# Recognition of a Clostridial HEPN Domain Protein by a Minibinder

The target is a HEPN domain-containing protein from Clostridia.

Target sequence: MSLHRYAIKLNETTASAAVLKCLRLCFPNQSLSQLRTIVQTHSYLYCSDQEKDSADGLQILARLLEHLDRAHLEAELWEEWRGTPSAPWQGRPICREALVQAIQRMRDIYREVLYDTEREVEGVISPEAAADIEKEVSECFP

Starting binder sequence: SIRQKFKDFAKEMAAWITQKEKEIERAREAGINAEKKVKDIEIEIVEYYAEKKEGFVKYIKALQ

Structure prediction before any mutation:
């Protein structure tokens, strides 16, 4: 049960055919009826804590933003937190830069852990290992 | 694969640590007892990561 998450919703609440077509591409496992309701009630399209690994959740959010940008659909980004898993969420809107910084921070920690564990296991970080680590970082956080 | 285990561990720790850093932000914004709460979380980050890393390193060395 997470205590912090990012979320996204559309600014507009008109569930036009063009809007629903775009969202069906992003969420092929959701029905048009479910997507229409989400848009019409101004509900979250996606929350980053829906993924087992929150790094995946953040990257799905980033890709979703790119899709919405290409479709010329304005979106609201939100940050939410709660004190315990049973407490209601509190939230505030955030800018795109805040999401970028969150992804950057997670990328930096991911890199640090890969180097740290490599050194602890192998005793040294060879040039080959460093190159592999940087490739792994770029693949996980493109 | 062994490389995948390294990546899985790093991903898990990155997610856990960033969540704890957000708790620090919330504690600072809350005010009263913020300094104690922030310090407690900072200690938690250091101790938890050290413990998990030690277990992970021992696990990997046993596989090799």
């Amino acid at each position: 049960m997470s205590l912090h998450r990012y979320a996204i919703k559309l600014n507009e609440t008109t569930a036009s055919a063009a809007v629903l077509k775009c969202l069906r591409l992003c969420f092929p496992n959701q029905s048009l009826s479910q997507l229409r309701t989400i848009v019409q009630t101004h509900s979250y399209l996606y929350c980053s804590d829906q993924e087992k690994d929150s790094a995946d959740g953040l990257q799905i959010l980033a890709r979703l933003l790119e899709h919405l940008d290409r479709a010329h659909l304005e979106a609201e980004l939100w940050e939410e937190w709660r004190g315990t898993p049973s407490a209601p969420w509190q939230g505030r809107p955030i800018c795109r830069e805040a999401l970028v910084q969150a992804i950057q921070r997670m990328r930096d920690i991911y890199r640090e852990v890969l180097y740290d564990t490599e050194r602890e296991v192998e005793g040294v970080i060879s040039p080959e290992a460093a190159a592999d680590i940087e490739k792994e970082v770029s693949e996980c956080f493109p | 694969s062994i490389r995948q285990k390294f990546k899985d561990f790093a991903k898990e720790m990155a997610a856990w640590i960033t969540q704890k850093e957000k708790e620090i932000e919330r504690a600072r914004e809350a005010g009263i007892n913020a300094e104690k709460k922030v310090k407690d979380i900072e200690i938690e980050i250091v101790e938890y990561y050290a413990e998990k890393k030690e277990g992970f390193v021992k696990y990997i060395k046993a596989l090799q």

All structures here are predicted, and every binding outcome is computed from them rather than measured.

## Lysine 11 to phenylalanine

Changing the binder's lysine 11 to phenylalanine is predicted to be severely damaging. In the starting design, this first-helix lysine lies against the target's Asp53, Ala55, Tyr110 and Cys140 and forms a salt bridge with Asp56. Phenylalanine keeps Ala55, Tyr110 and Cys140 and reaches Met106 and Phe141, but loses both aspartates. The added hydrophobic contact apparently cannot replace a positive charge beside these acidic groups. The starting design is retained.

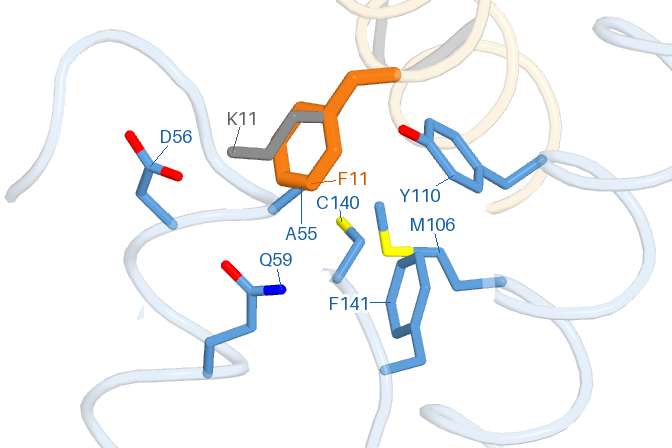
Binder lysine 11 to phenylalanine, with the old side chain gray, the new one orange, and target residues including Asp56, Tyr110 and Phe141 blue. These views use one predicted model apiece and draw its polar contacts as dashes; the discussion ignores those that don't recur across predictions.

## Valine 57 to methionine

Predicted affinity decreases sharply when valine 57, on the binder's second helix, becomes methionine. Valine touches the target's Glu120 and Val121, and the longer methionine adds Thr117. Elsewhere, a salt bridge to target Glu136 passes from binder Arg3 to Lys7, and binder Lys53 loses its packing with target Asp116 and Glu120. These scattered shifts do not clearly explain so large a decline. Valine stays.

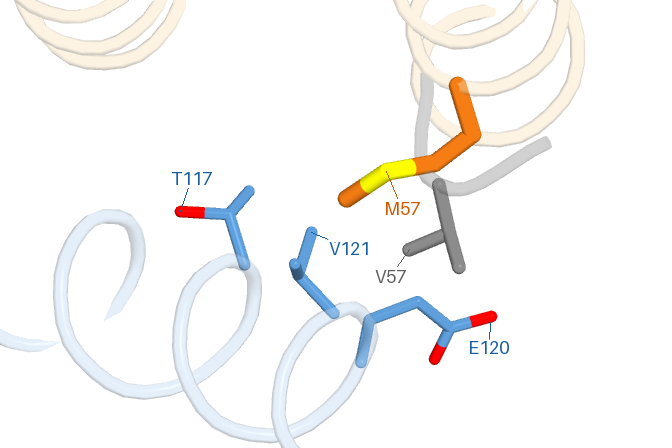
Binder valine 57 to methionine, near target Thr117, Glu120 and Val121.

## Lysine 22 to leucine

The mutant that converts lysine 22 to leucine shows a large decrease in predicted affinity. From the first helix, the lysine rests against the target's His4, hydrogen-bonds to Tyr6 and pairs with Glu79, all on target strands. Leucine preserves only the His4 contact. A purely hydrocarbon side chain can neither donate a hydrogen bond nor balance a carboxylate, which probably accounts for the loss. The edit is dropped.

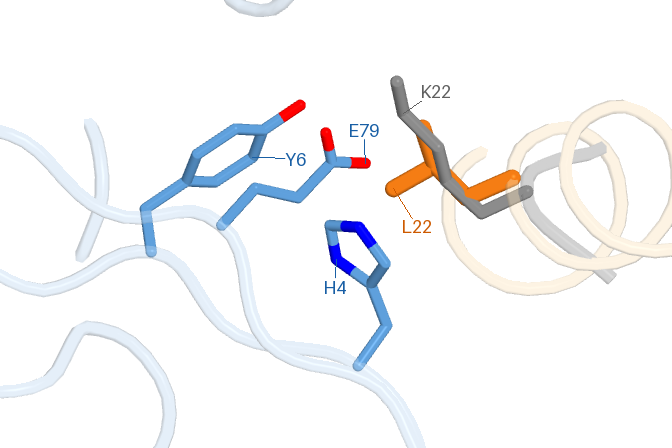
Binder lysine 22 to leucine, beside target His4, Tyr6 and Glu79.

## Lysine 53 to arginine

Switching lysine 53 to arginine is predicted to be highly damaging. This second-helix lysine lies along the target's Asp116 and Glu120 and forms salt bridges with both. Arginine keeps the bridges, while its packing shifts from Asp116 to Thr117. Its broad, flat guanidinium group may fit less well than a compact amine, although the contacts give little sign of such a penalty. Conserving charge does not guarantee an equivalent residue, and lysine is kept.

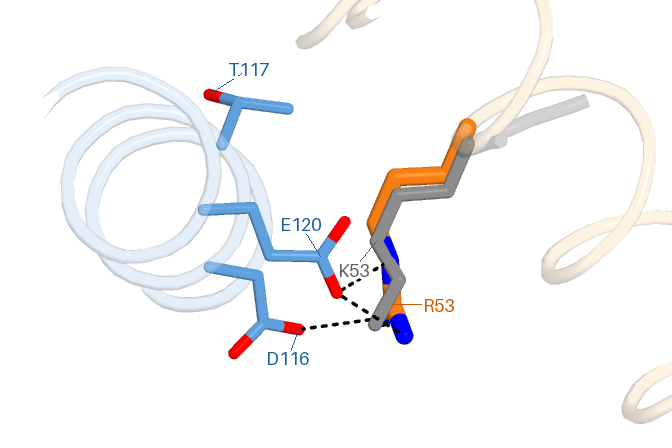
Binder lysine 53 to arginine, with target Asp116, Thr117 and Glu120.

## Alanine 15 to histidine

Changing alanine 15 to histidine is predicted to be advantageous. The alanine, midway along the first helix, only grazes the target's Asp53, Ser54 and Met106. Histidine extends far enough to sit against Ser54 and hydrogen-bond to it. Alongside this, binder Lys11 gains a salt bridge with target Asp53, and binder Gln19 comes into contact with target Ser2.

The gain plausibly comes from placing a polar ring where a methyl group left a hydrogen-bonding partner unused, perhaps helped by the neighboring adjustments. The His15 mutant becomes the best design so far.

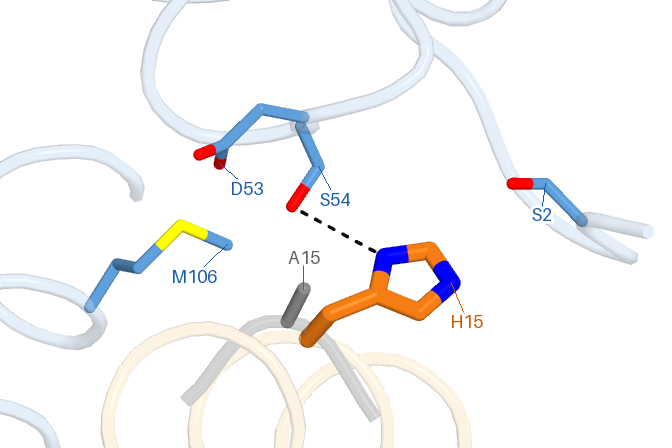
Binder alanine 15 to histidine, near target Ser2, Asp53, Ser54 and Met106.

## Lysine 11 to tyrosine

In the His15 design, changing lysine 11 to tyrosine makes predicted affinity decrease steeply. The lysine here pairs with the target's Asp53 and touches Tyr110 and Cys140. Tyrosine keeps the latter contacts and meets Ala55, hydrogen-bonding to its backbone, but gives up the salt bridge. Like phenylalanine, it puts a neutral ring in place of a flexible cation, and both results suggest that this acidic patch favors the cation. Lys11 remains.

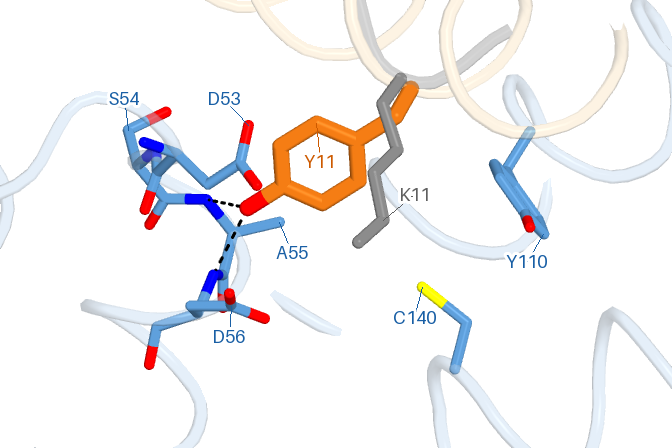
Binder lysine 11 to tyrosine, among target residues including Asp53, Ala55, Tyr110 and Cys140.

## Alanine 30 to serine

Predicted affinity increases with the edit of alanine 30 to serine. Neither residue, at this position late in the first helix, makes a persistent contact with the target, so the contacts do not explain the gain. An indirect effect on the binder's conformation is possible but unproven. Ser30 joins His15 in the best design so far.

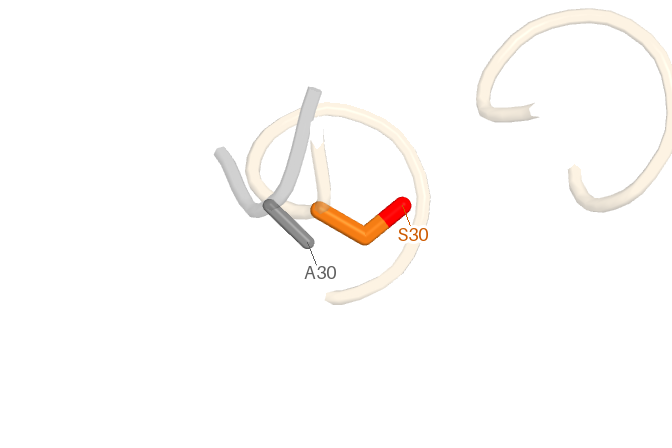
Binder alanine 30 to serine, with no target residue close enough to be drawn.

## Lysine 7 to arginine

Changing lysine 7 to arginine is predicted to be tolerated, with no clear gain. The first-helix lysine already touches the target's Glu136, and arginine adds a salt bridge to it. Binder Arg3 also pairs with that glutamate, so another positive partner may have little to contribute. The edit is not carried forward.

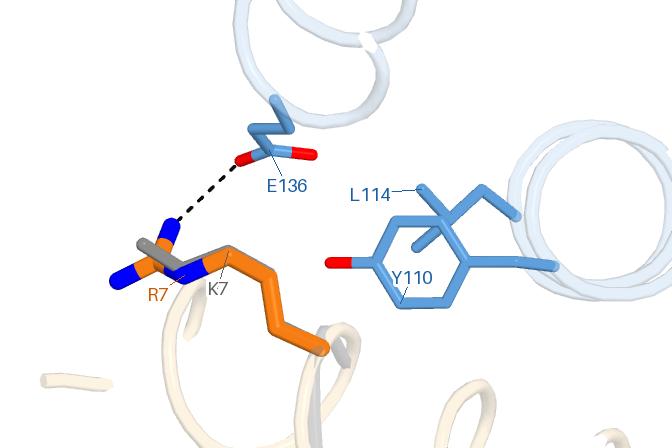
Binder lysine 7 to arginine, near target Tyr110, Leu114 and Glu136.

## Valine 57 to alanine

Shortening valine 57 to alanine leaves predicted affinity essentially unchanged. Alanine still meets the target's Glu120 but no longer reaches Val121. Binder Phe6, Ile60 and Lys61 also border Val121, which may make this particular contact dispensable. With nothing gained, valine stays.

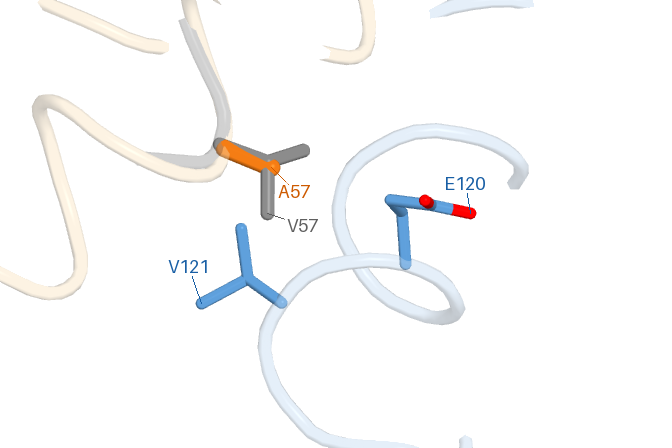
Binder valine 57 to alanine, beside target Glu120 and Val121.

## Tyrosine 49 to serine

The mutant changing tyrosine 49 to serine has about the same predicted affinity as the best design so far. The second-helix tyrosine lies against the target's Val113 and Asp116 and hydrogen-bonds to the aspartate, whereas serine makes no lasting contact. Binder Lys53 also lets go of target Glu120, and binder Gln64 loses its hydrogen bond to target Glu122, while binder Lys61 gains one to the Glu120 backbone. The tyrosine seems less important than its contacts imply, though the edit is not adopted.

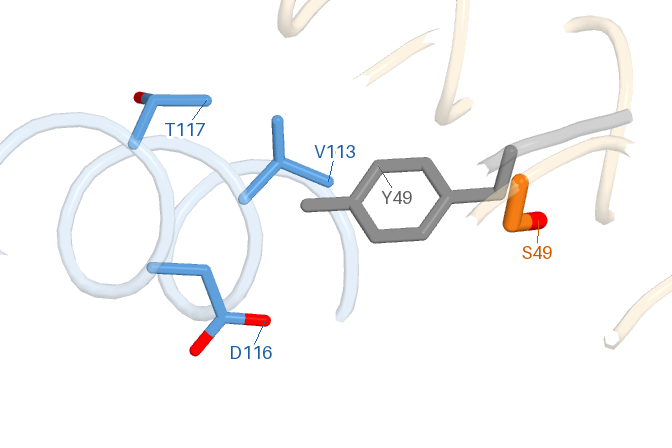
Binder tyrosine 49 to serine, near target Val113, Asp116 and Thr117.

## Isoleucine 43 to lysine

The edit of isoleucine 43 to lysine is predicted to be tolerated. Neither side chain engages the target consistently from this second-helix position. The new charge has no partner across the interface, which fits the neutral result. Isoleucine is retained.

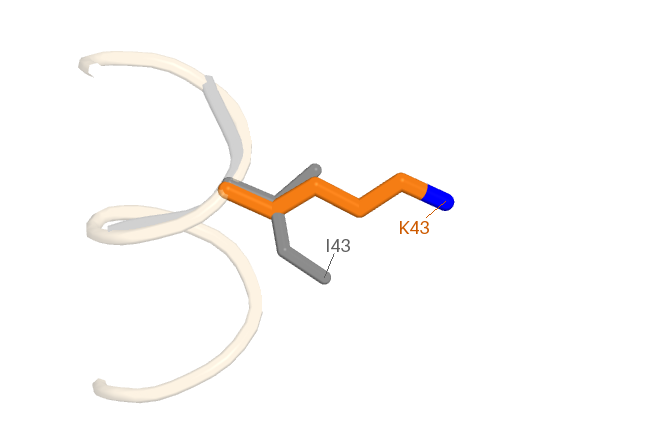
Binder isoleucine 43 to lysine, with no target residue near enough to appear.

## Alanine 10 to methionine

Enlarging alanine 10 to methionine is predicted to be damaging. The first-helix alanine nestles among the target's Tyr110, Val113 and Leu114, and methionine touches the same residues. Its neighbors, however, lose contacts: binder Phe6 with target Val121, Phe9 with Thr117, and Lys11 with Asp53. The second helix picks up others, including binder Phe56 with target Val113.

This pattern suggests that a methyl group already fills the space, and that a longer side chain nudges the first helix out of position. Ala10 is kept.

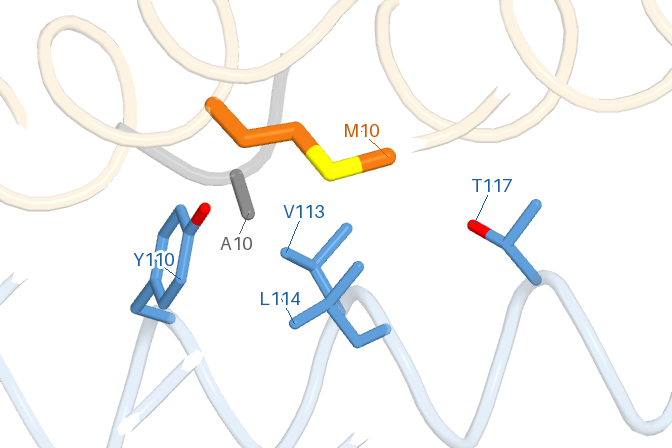
Binder alanine 10 to methionine, against target Tyr110, Val113, Leu114 and Thr117.

## Phenylalanine 6 to tyrosine

Predicted affinity holds steady when the binder's phenylalanine 6 becomes tyrosine. Near the start of the first helix, phenylalanine covers the target's Thr117 and Val121. Tyrosine keeps only Thr117, and its hydroxyl finds no hydrogen-bonding partner on the target. Either ring appears adequate, and phenylalanine stays.

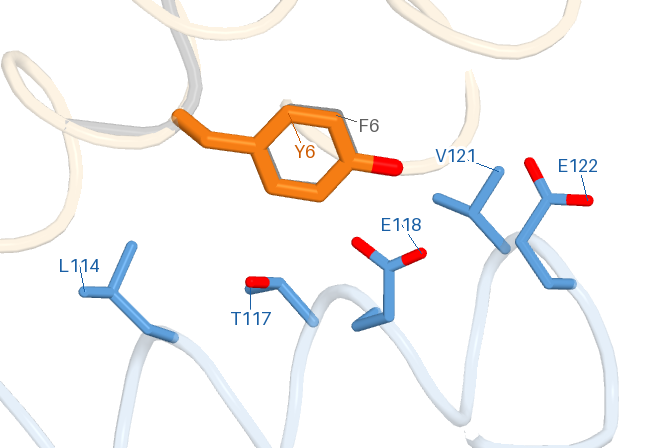
Binder phenylalanine 6 to tyrosine, near target residues including Thr117, Glu118 and Val121.

## Glutamate 23 to aspartate

Trimming glutamate 23 to aspartate is predicted to be tolerated, without benefit. This first-helix glutamate only brushes the target's Leu3, and the shorter aspartate falls out of regular contact. The charge is preserved and the lost contact was marginal, which probably explains the indifference. The edit is set aside.

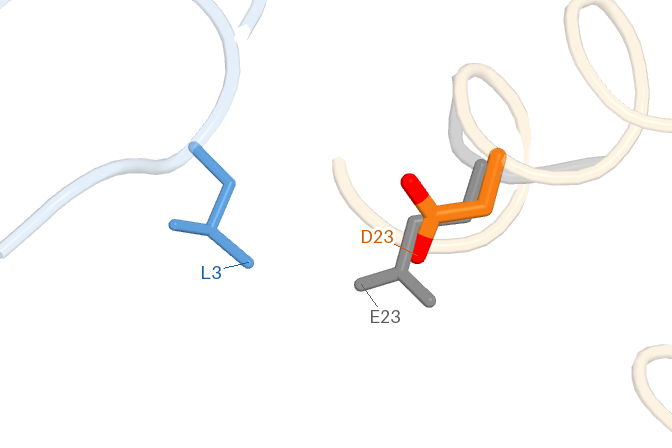
Binder glutamate 23 to aspartate, beside target Leu3.

## Tyrosine 49 to methionine

Changing tyrosine 49 to methionine has no appreciable effect on predicted affinity. Methionine maintains neither the tyrosine's contact with target Val113 nor its hydrogen bond to Asp116, and binder Lys53 also loses its packing with Asp116. As with serine, the design copes without the ring, supporting the inference that this position contributes little. Tyr49 remains.

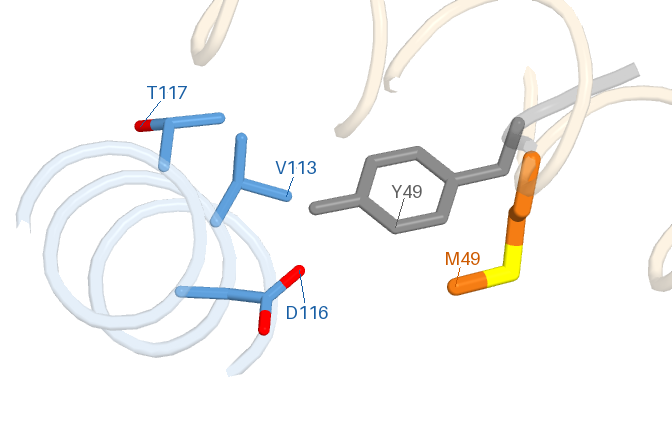
Binder tyrosine 49 to methionine, with target Val113, Asp116 and Thr117.

## Valine 57 to methionine, with His15 and Ser30

In the design carrying His15 and Ser30, valine 57 to methionine is predicted to be tolerated, with affinity about level. Methionine again adds the target's Thr117 to Glu120 and Val121. Binder Ile60 and Lys61 lose touch with Val121, and Lys53 loses its packing with target Asp116, while Arg3 gains packing with target Glu136.

The same edit was predicted to be severely damaging in the starting design, so its effect appears to depend on the surrounding sequence. The contacts do not reveal why. Valine is retained.

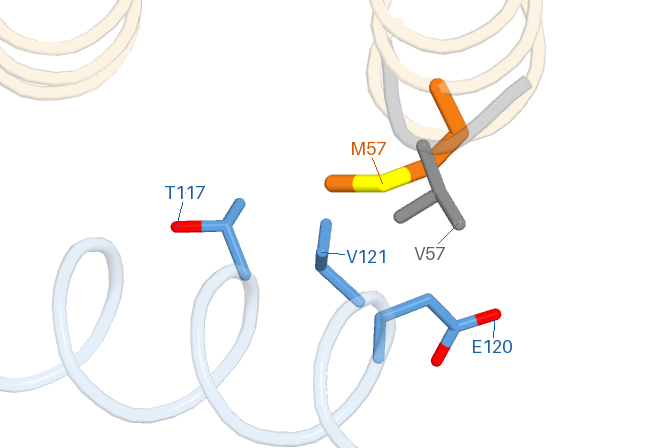
Binder valine 57 to methionine, alongside target Thr117, Glu120 and Val121.

## The resulting design

The best design overall carries two edits, alanine 15 to histidine and alanine 30 to serine. Its predicted affinity is far above that of the starting design, and its interface is modelled with confidence.

Final binder sequence: SIRQKFKDFAKEMAHWITQKEKEIERARESGINAEKKVKDIEIEIVEYYAEKKEGFVKYIKALQ

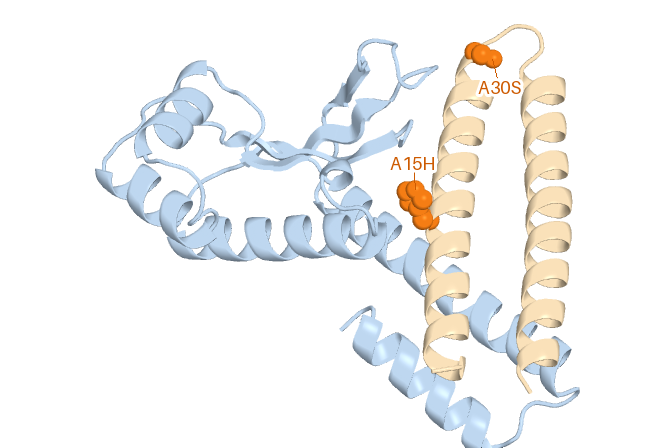
The whole final complex, with the target pale blue, the binder pale orange, and the changed side chains His15 and Ser30 as orange spheres.

## What this target wants from a binder

The predictions favor a first helix that fits closely along the target's surface from Met106 to Val121. Binder Phe6, Phe9, Met13, Ala14 and Ile17 supply hydrophobic contact, though among these only Phe6 is tested, and it accepts tyrosine. Position 10 is best kept small where it faces target Tyr110, Val113 and Leu114.

Around this core, the predictions favor lysines at three binder positions: 11, beside target Asp53 and Asp56; 22, beside Tyr6 and Glu79; and 53, beside Asp116 and Glu120. They also favor histidine at 15, able to hydrogen-bond to target Ser54, and serine at 30, for reasons the contacts leave open. Binder positions 7, 23, 43 and 49 accept the substitutions tried, without predicted gain.

The edits to avoid, by these predictions, are aromatic rings at 11, leucine at 22, arginine at 53 and a bulky residue such as methionine at 10. Methionine at 57 is neutral at best and, in the starting sequence, strongly disfavored.